The starting design is a 63-residue minibinder that lays its third helix across a largely hydrophobic face of the ribosome association toxin RatA, from Gammaproteobacteria.

Target: MSSINRSALVPYAAEQMYDLVNDIEAYPEFLPWCTAATVLARDPHAIRATLCLAKGALQQSFTTRNTLQAGRRIDMRLEAGPFQYLNGTWLFHPIGTQGCEVSLHLHFELAKGILGLAFGQVFKQLANSLVDAFCRRAEERYGTRRQC

Starting design: ESEIEKLAEAIKNGKISKEDALKKLESFLEAFENSGDEDYEDEADFAFELFFLFFVYIQHFGQ

Here is the predicted structure of the unmutated complex.
């Protein structure tokens, strides 16, 4: 089992950051590799969505089922796509009244003989890029603020 | 058009063995680990391409 963890302190409330990450249909607006996002089903505790990702001629769609704890946690599981055991968790921990710690935890299990350790750096870079993208989106949506 | 795109197409089309594909993937991963160098404009783009190549590899050989 392999895991990648990335955290950032941001001057936005936990609910604000949760709302950004949970607004899956908005992903194509600011994630440059995301070309489409379609919500297939939604209720208060779960969302199923398909994301279309592309870079040049490389294209892939993923269907996820996200389990929600409003304002605090989003658990992501792949229902369709090539990764067998890829899971993610977003956590939003309040810091005072106007800030939070945003954390992304990725867990994956690769078949025997796969280069899991070598791919750790790839996933770390992807997690960093993803957290950075949401932080920049928060500045666009909520305005630039001083750090807590 | 990149070498990663070419490998992905070869895997999808059954034009490369699992062993040969893994060797190429390993060489790309080694290049990524060594490319803390500013000669490449965007490590994020490289990481994303490797992420896609890995998906293609697992989809074809790991099922």
């Amino acid at each position: 089992m392999s895991s990648i963890n990335r955290s950032a302190l941001v001057p936005y409330a936990a609910e604000q950051m949760y709302d950004l990450v949970n607004d899956i249909e908005a992903y194509p607006e600011f994630l440059p590799w995301c070309t489409a996002a379609t919500v297939l089903a939604r209720d208060p505790h779960a969302i199923r969505a398909t994301l279309c990702l592309a870079k040049g001629a490389l294209q892939q769609s993923f269907t996820t089922r996200n389990t929600l704890q409003a304002g605090r946690r989003i658990d992501m599981r792949l229902e369709a796509g090539p990764f067998q055991y890829l899971n993610g968790t977003w956590l939003f921990h309040p810091i005072g009244t106007q800030g939070c710690e945003v954390s992304l935890h990725l867990h994956f299990e690769l078949a025997k003989g796969i280069l899991g350790l070598a791919f750790g750096q790839v996933f770390k870079q992807l997690a960093n890029s993803l957290v950075d993208a949401f932080c920049r989106r928060a500045e666009e949506r909520y305005g630039t603020r001083r750090q807590c | 058009e990149s070498e990663i795109e070419k490998l992905a197409e070869a895997i999808k089309n059954g034009k490369i063995s699992k062993e040969d594909a893994l060797k190429k993937l390993e060489s790309f991963l080694e290049a990524f680990e060594n490319s803390g160098d500013e000669d490449y404009e965007d490590e994020a783009d490289f990481a994303f391409e490797l992420f896609f190549l890995f998906f293609v590899y697992i989809q074809h050989f790991g099922q």

Binder F48, F51, F52, F54 and F55 meet a surface that includes target W33, L53, F62, F83, F119 and L126. The binder's second helix rests alongside target A118 to Q125, and its E5 hydrogen-bonds to the backbone of target A57. All structures and changes in binding here are computed, not measured. Each trial alters the incumbent, the best design so far, and substitution positions are the binder's.

Trial 1 makes F to Q at position 54 and F to M at position 55, and the predicted outcome is a loss. Binder M55 keeps the old ring's neighbors, but Q54 loses target F83 and L110, holding only F119. A polar amide probably suits that greasy patch poorly.

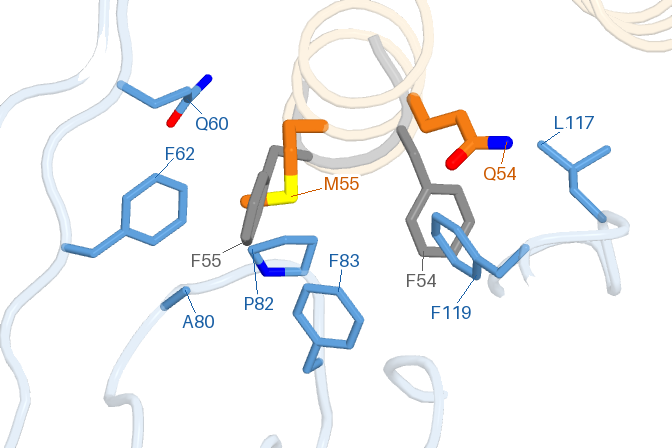
F to Q at position 54 and F to M at position 55 near target F62, F83 and F119, with old side chains gray, new ones orange and target residues blue. Dashes in these pictures mark polar contacts in a single prediction; a bond that most other predictions lack is treated as absent in the text.

Trial 2 brings E to K at position 43 and F to L at position 52, and predicted affinity rises. Binder K43 lies against target Q125, which the glutamate only grazed. Binder L52 gives up target L53 and Q59, keeps A54, L58 and Q60, and adds K55. Either change could be responsible, and both carry forward.

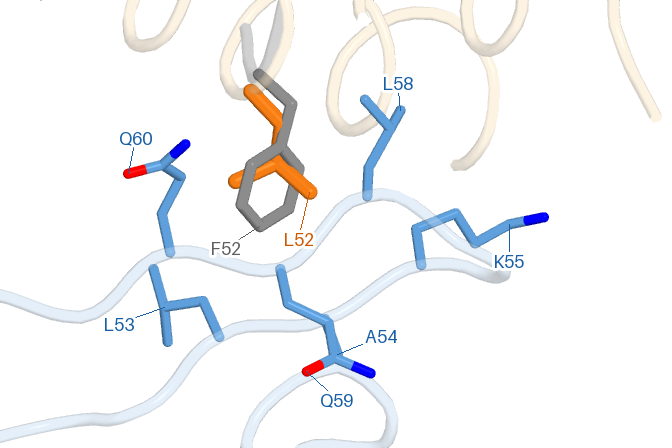
F to L at position 52 beside target A54, K55, L58 and Q60.

Under trial 3, K to L at position 43, L to Q at position 52 and F to W at position 54, modelled binding is worse. Binder Q52 hydrogen-bonds to the backbone of target L53 but loses A54 and K55. Binder L43 still meets target Q125, and W54 adds target L115. The new contacts may not repay partly burying an amide or accommodating a larger ring.

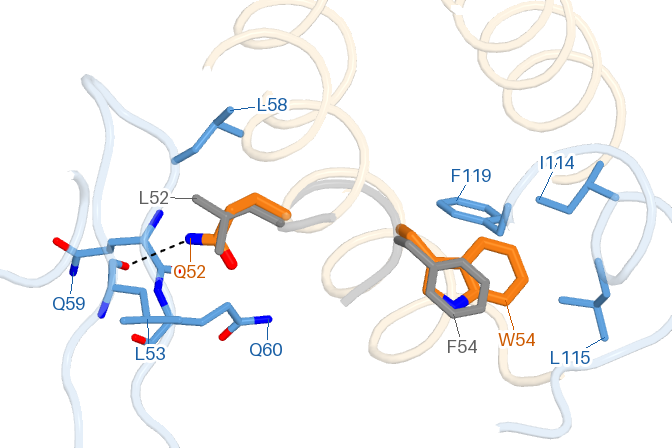
L to Q at position 52 and F to W at position 54 among target L53, L58, L115 and F119.

Trial 4 makes L to V at position 29 and A to L at position 47, and the prediction is that this greatly weakens binding. Binder V29 trades target F119 for A118, while L47 adds target V122 to Q125 and L126. Binder Y40 loses its hydrogen bond to target D132, so the extra bulk may be displacing the helix.

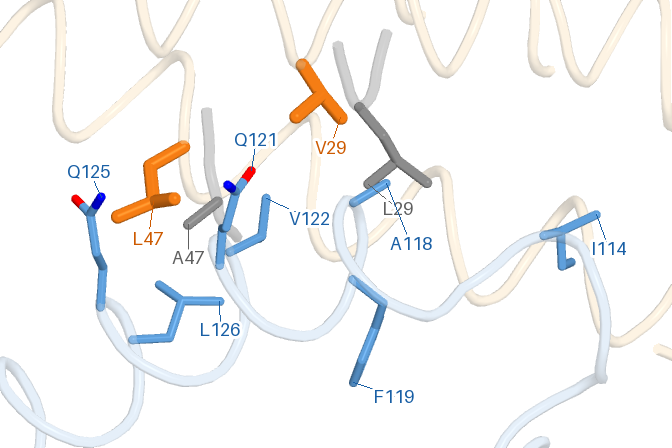
L to V at position 29 and A to L at position 47 near target A118, F119, V122 and Q125.

In trial 5, F to D at position 54 with Q to E at position 63 is predicted to strongly disfavor binding, and the variant cannot be placed reliably. Binder Q63 had touched target Y85, but I suspect mainly the charge at 54, where the ring had met target F83, L110 and F119.

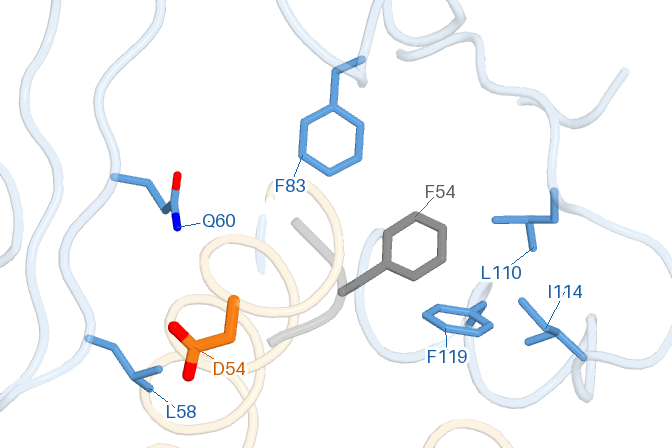
F to D at position 54, overlaid on the incumbent's pose near target F83, L110 and F119.

For trial 6, E to R at position 5 and F to H at position 51, the computed outcome is a large loss, with no dependable binding mode. Binder E5 had bonded to target A57, and F51 had nestled among target F83, L86, F123 and L126. Histidine is plausibly too polar for that pocket, though the arginine may contribute.

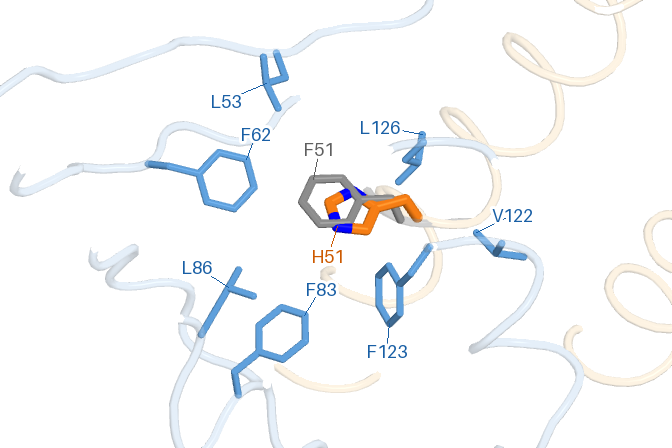
F to H at position 51 among target F83, L86, F123 and L126.

With trial 7, E to M at position 5 and L to D at position 50, predicted affinity falls sharply and the placement is uncertain. Methionine cannot make the glutamate's hydrogen bond, and aspartate puts a charge where leucine covered target V122, probably at a high cost in desolvation.

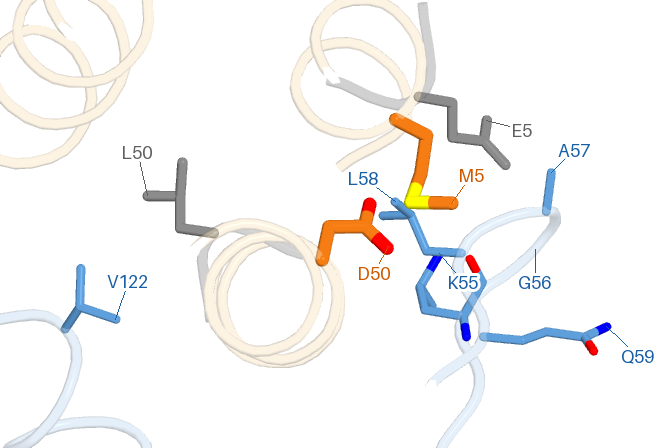
E to M at position 5 and L to D at position 50, overlaid on the incumbent's pose near target A57, L58 and V122.

Under trial 8, E to Q at position 26 and A to R at position 47, binding is predicted to be worse. Binder 26 loses only faint contact with target I114 and L115, and R47 gains a hydrogen bond to target Q125. Yet binder Y40 again releases target D132, as it did with leucine at 47, suggesting little room there.

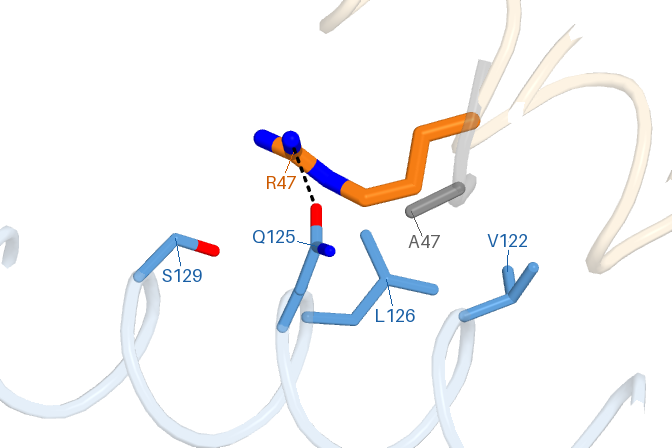
A to R at position 47 beside target V122, Q125 and L126.

Trial 9 combines E to Q at position 33, F to Y at position 48 and L to R at position 52, and I expect much weaker binding. Binder Q33 gains a hydrogen bond to target Q121, and R52 keeps the leucine's neighbors. Binder Y48, however, retains target W33 while losing L53, K55 and L126. Added polarity at 48 and 52 is a plausible cause.

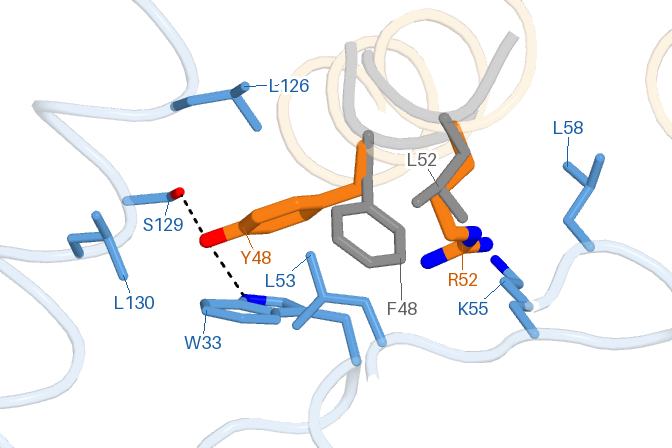
F to Y at position 48 and L to R at position 52 near target W33, L53, L58 and L126.

In trial 10, F to L at position 32 with F to S at position 55 heavily disfavors binding in the model, leaving no trustworthy pose. Binder F32 had covered target Q121, V122 and Q125, and F55 had met target Q60, F62, P82 and F83. Serine would leave that second patch largely bare.

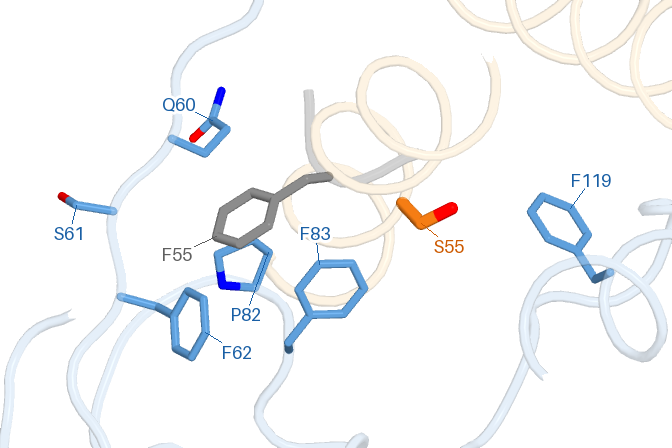
F to S at position 55, overlaid on the incumbent's pose near target F62, P82 and F83.

For trial 11, E to N at position 33 and F to L at position 54, the predicted outcome is an improvement. Binder 33 remains at the fringe, brushing target A118 and now Q121. Binder L54 keeps target F83, L110 and F119 and adds F123, so a branched hydrocarbon may fit better than a flat ring. Both substitutions join the incumbent.

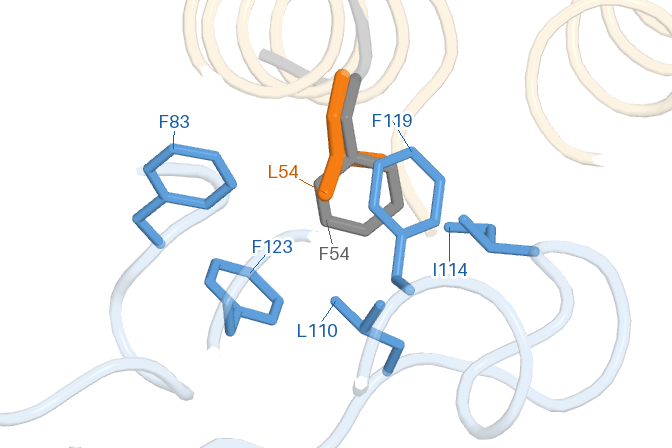
F to L at position 54 among target F83, L110, F119 and F123.

With trial 12, A to T at position 44, Y to F at position 57 and G to L at position 62, computed affinity rises. Binder T44 hydrogen-bonds to target Q125, which alanine scarcely reached. Binder F57 and L62 meet target I114 from previously idle positions, and the second helix gains target L117, although binder L54 loses target L110 and F123. A broader hydrophobic rim may explain the gain, and all three are kept.

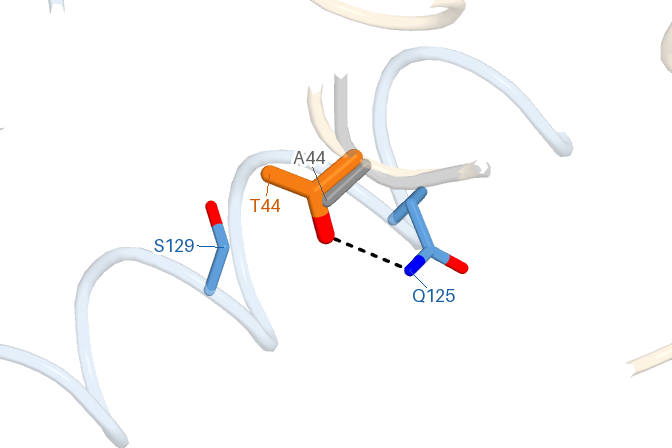
A to T at position 44 beside target Q125 and S129.

Under trial 13, E to A at position 5 and F to I at position 48, predicted binding is essentially unaffected. Binder I48 meets target W33 and L126 as the ring did, while A5 loses the hydrogen bond to target A57. That bond therefore looks dispensable here, pointing toward positions 51 and 50 in trials 6 and 7. The incumbent stays.

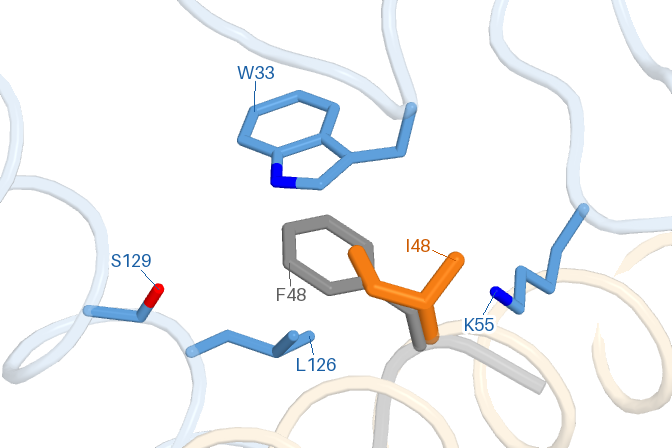
F to I at position 48 near target W33 and L126.

Trial 14 makes L to S at position 25 and K to T at position 43, and the model suggests weaker binding. Binder T43 still touches target Q125, but S25 keeps only target L117, losing F119. Binder L62 also leaves target I114, so the hydrophobic rim may be loosening.

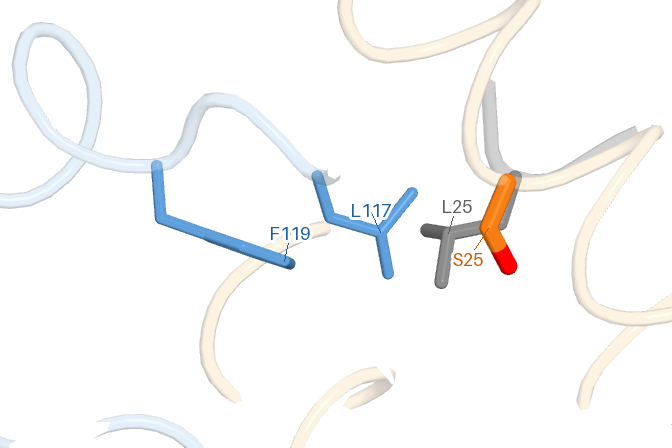
L to S at position 25 beside target L117 and F119.

In trial 15, K to E at position 15 with E to D at position 41 has a roughly neutral predicted influence on binding. Neither position holds a steady target contact before or after, and neither substitution is kept.

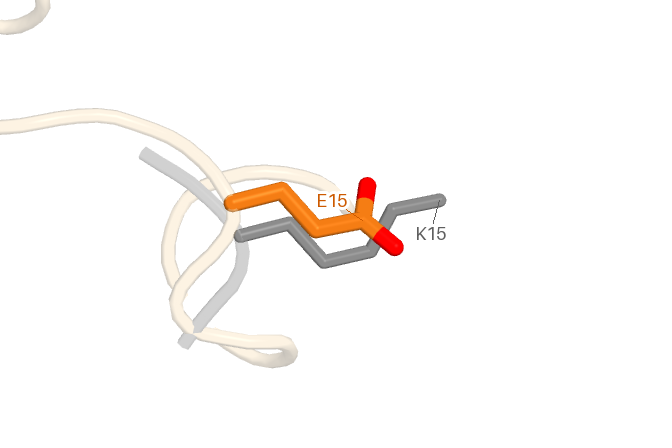
K to E at position 15, with no target residue close enough to draw.

For trial 16, L to F at position 50 and L to F at position 54, the computed outcome is a large loss. Binder F50 leaves target V122 for F119, while F54 loses target F83 and reaches P82, I114 and L117. Binder L29 loses target F119, so the two rings may be crowding that residue.

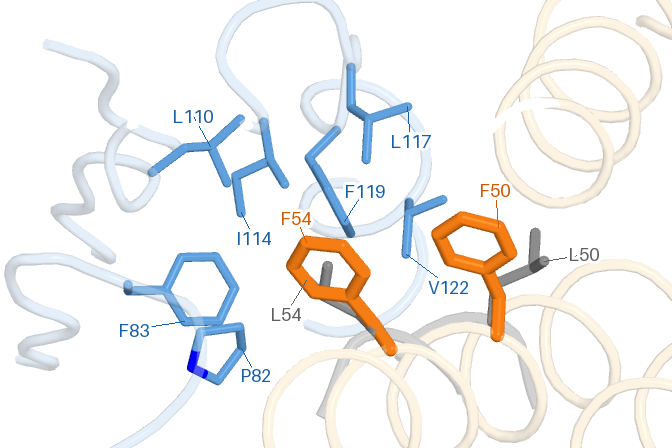
L to F at positions 50 and 54 near target F83, I114, F119 and V122.

The best design is that of trial 12, which also carries the substitutions of trials 2 and 11. It is predicted to bind far better than the start, with a confidently modelled interface.

Final design: ESEIEKLAEAIKNGKISKEDALKKLESFLEAFNNSGDEDYEDKTDFAFELFLLLFVFIQHFLQ

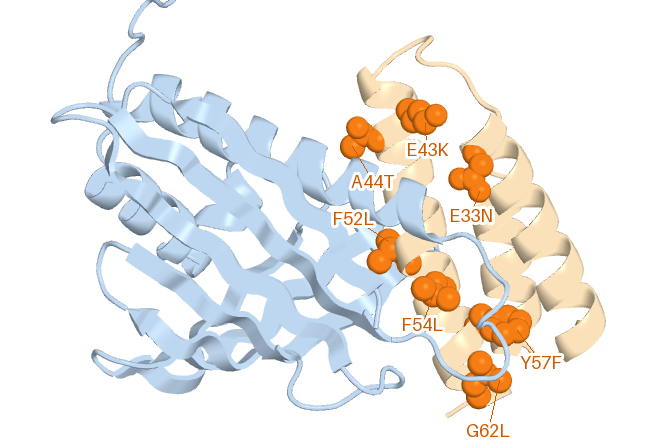
The final complex, target pale blue and binder pale orange, with side chains that differ from the start as orange spheres.

The predictions favor a nonpolar core on the binder's third helix, though substitutions came in groups and individual preferences are inferred. That means phenylalanine at 51 and 55 against the target's aromatic patch around F62, phenylalanine or isoleucine at 48 against target W33 and L126, and leucine at 50, 52 and 54. Around this core, they favor binder L25, L29, F57 and L62 covering target I114, L117 and F119, with binder F32, K43 and T44 at target Q125 and alanine kept at 47. They disfavor polar or charged groups in the core, bulk at 47, paired rings at 50 and 54, and hydrogen bonds gained at the expense of hydrophobic contact.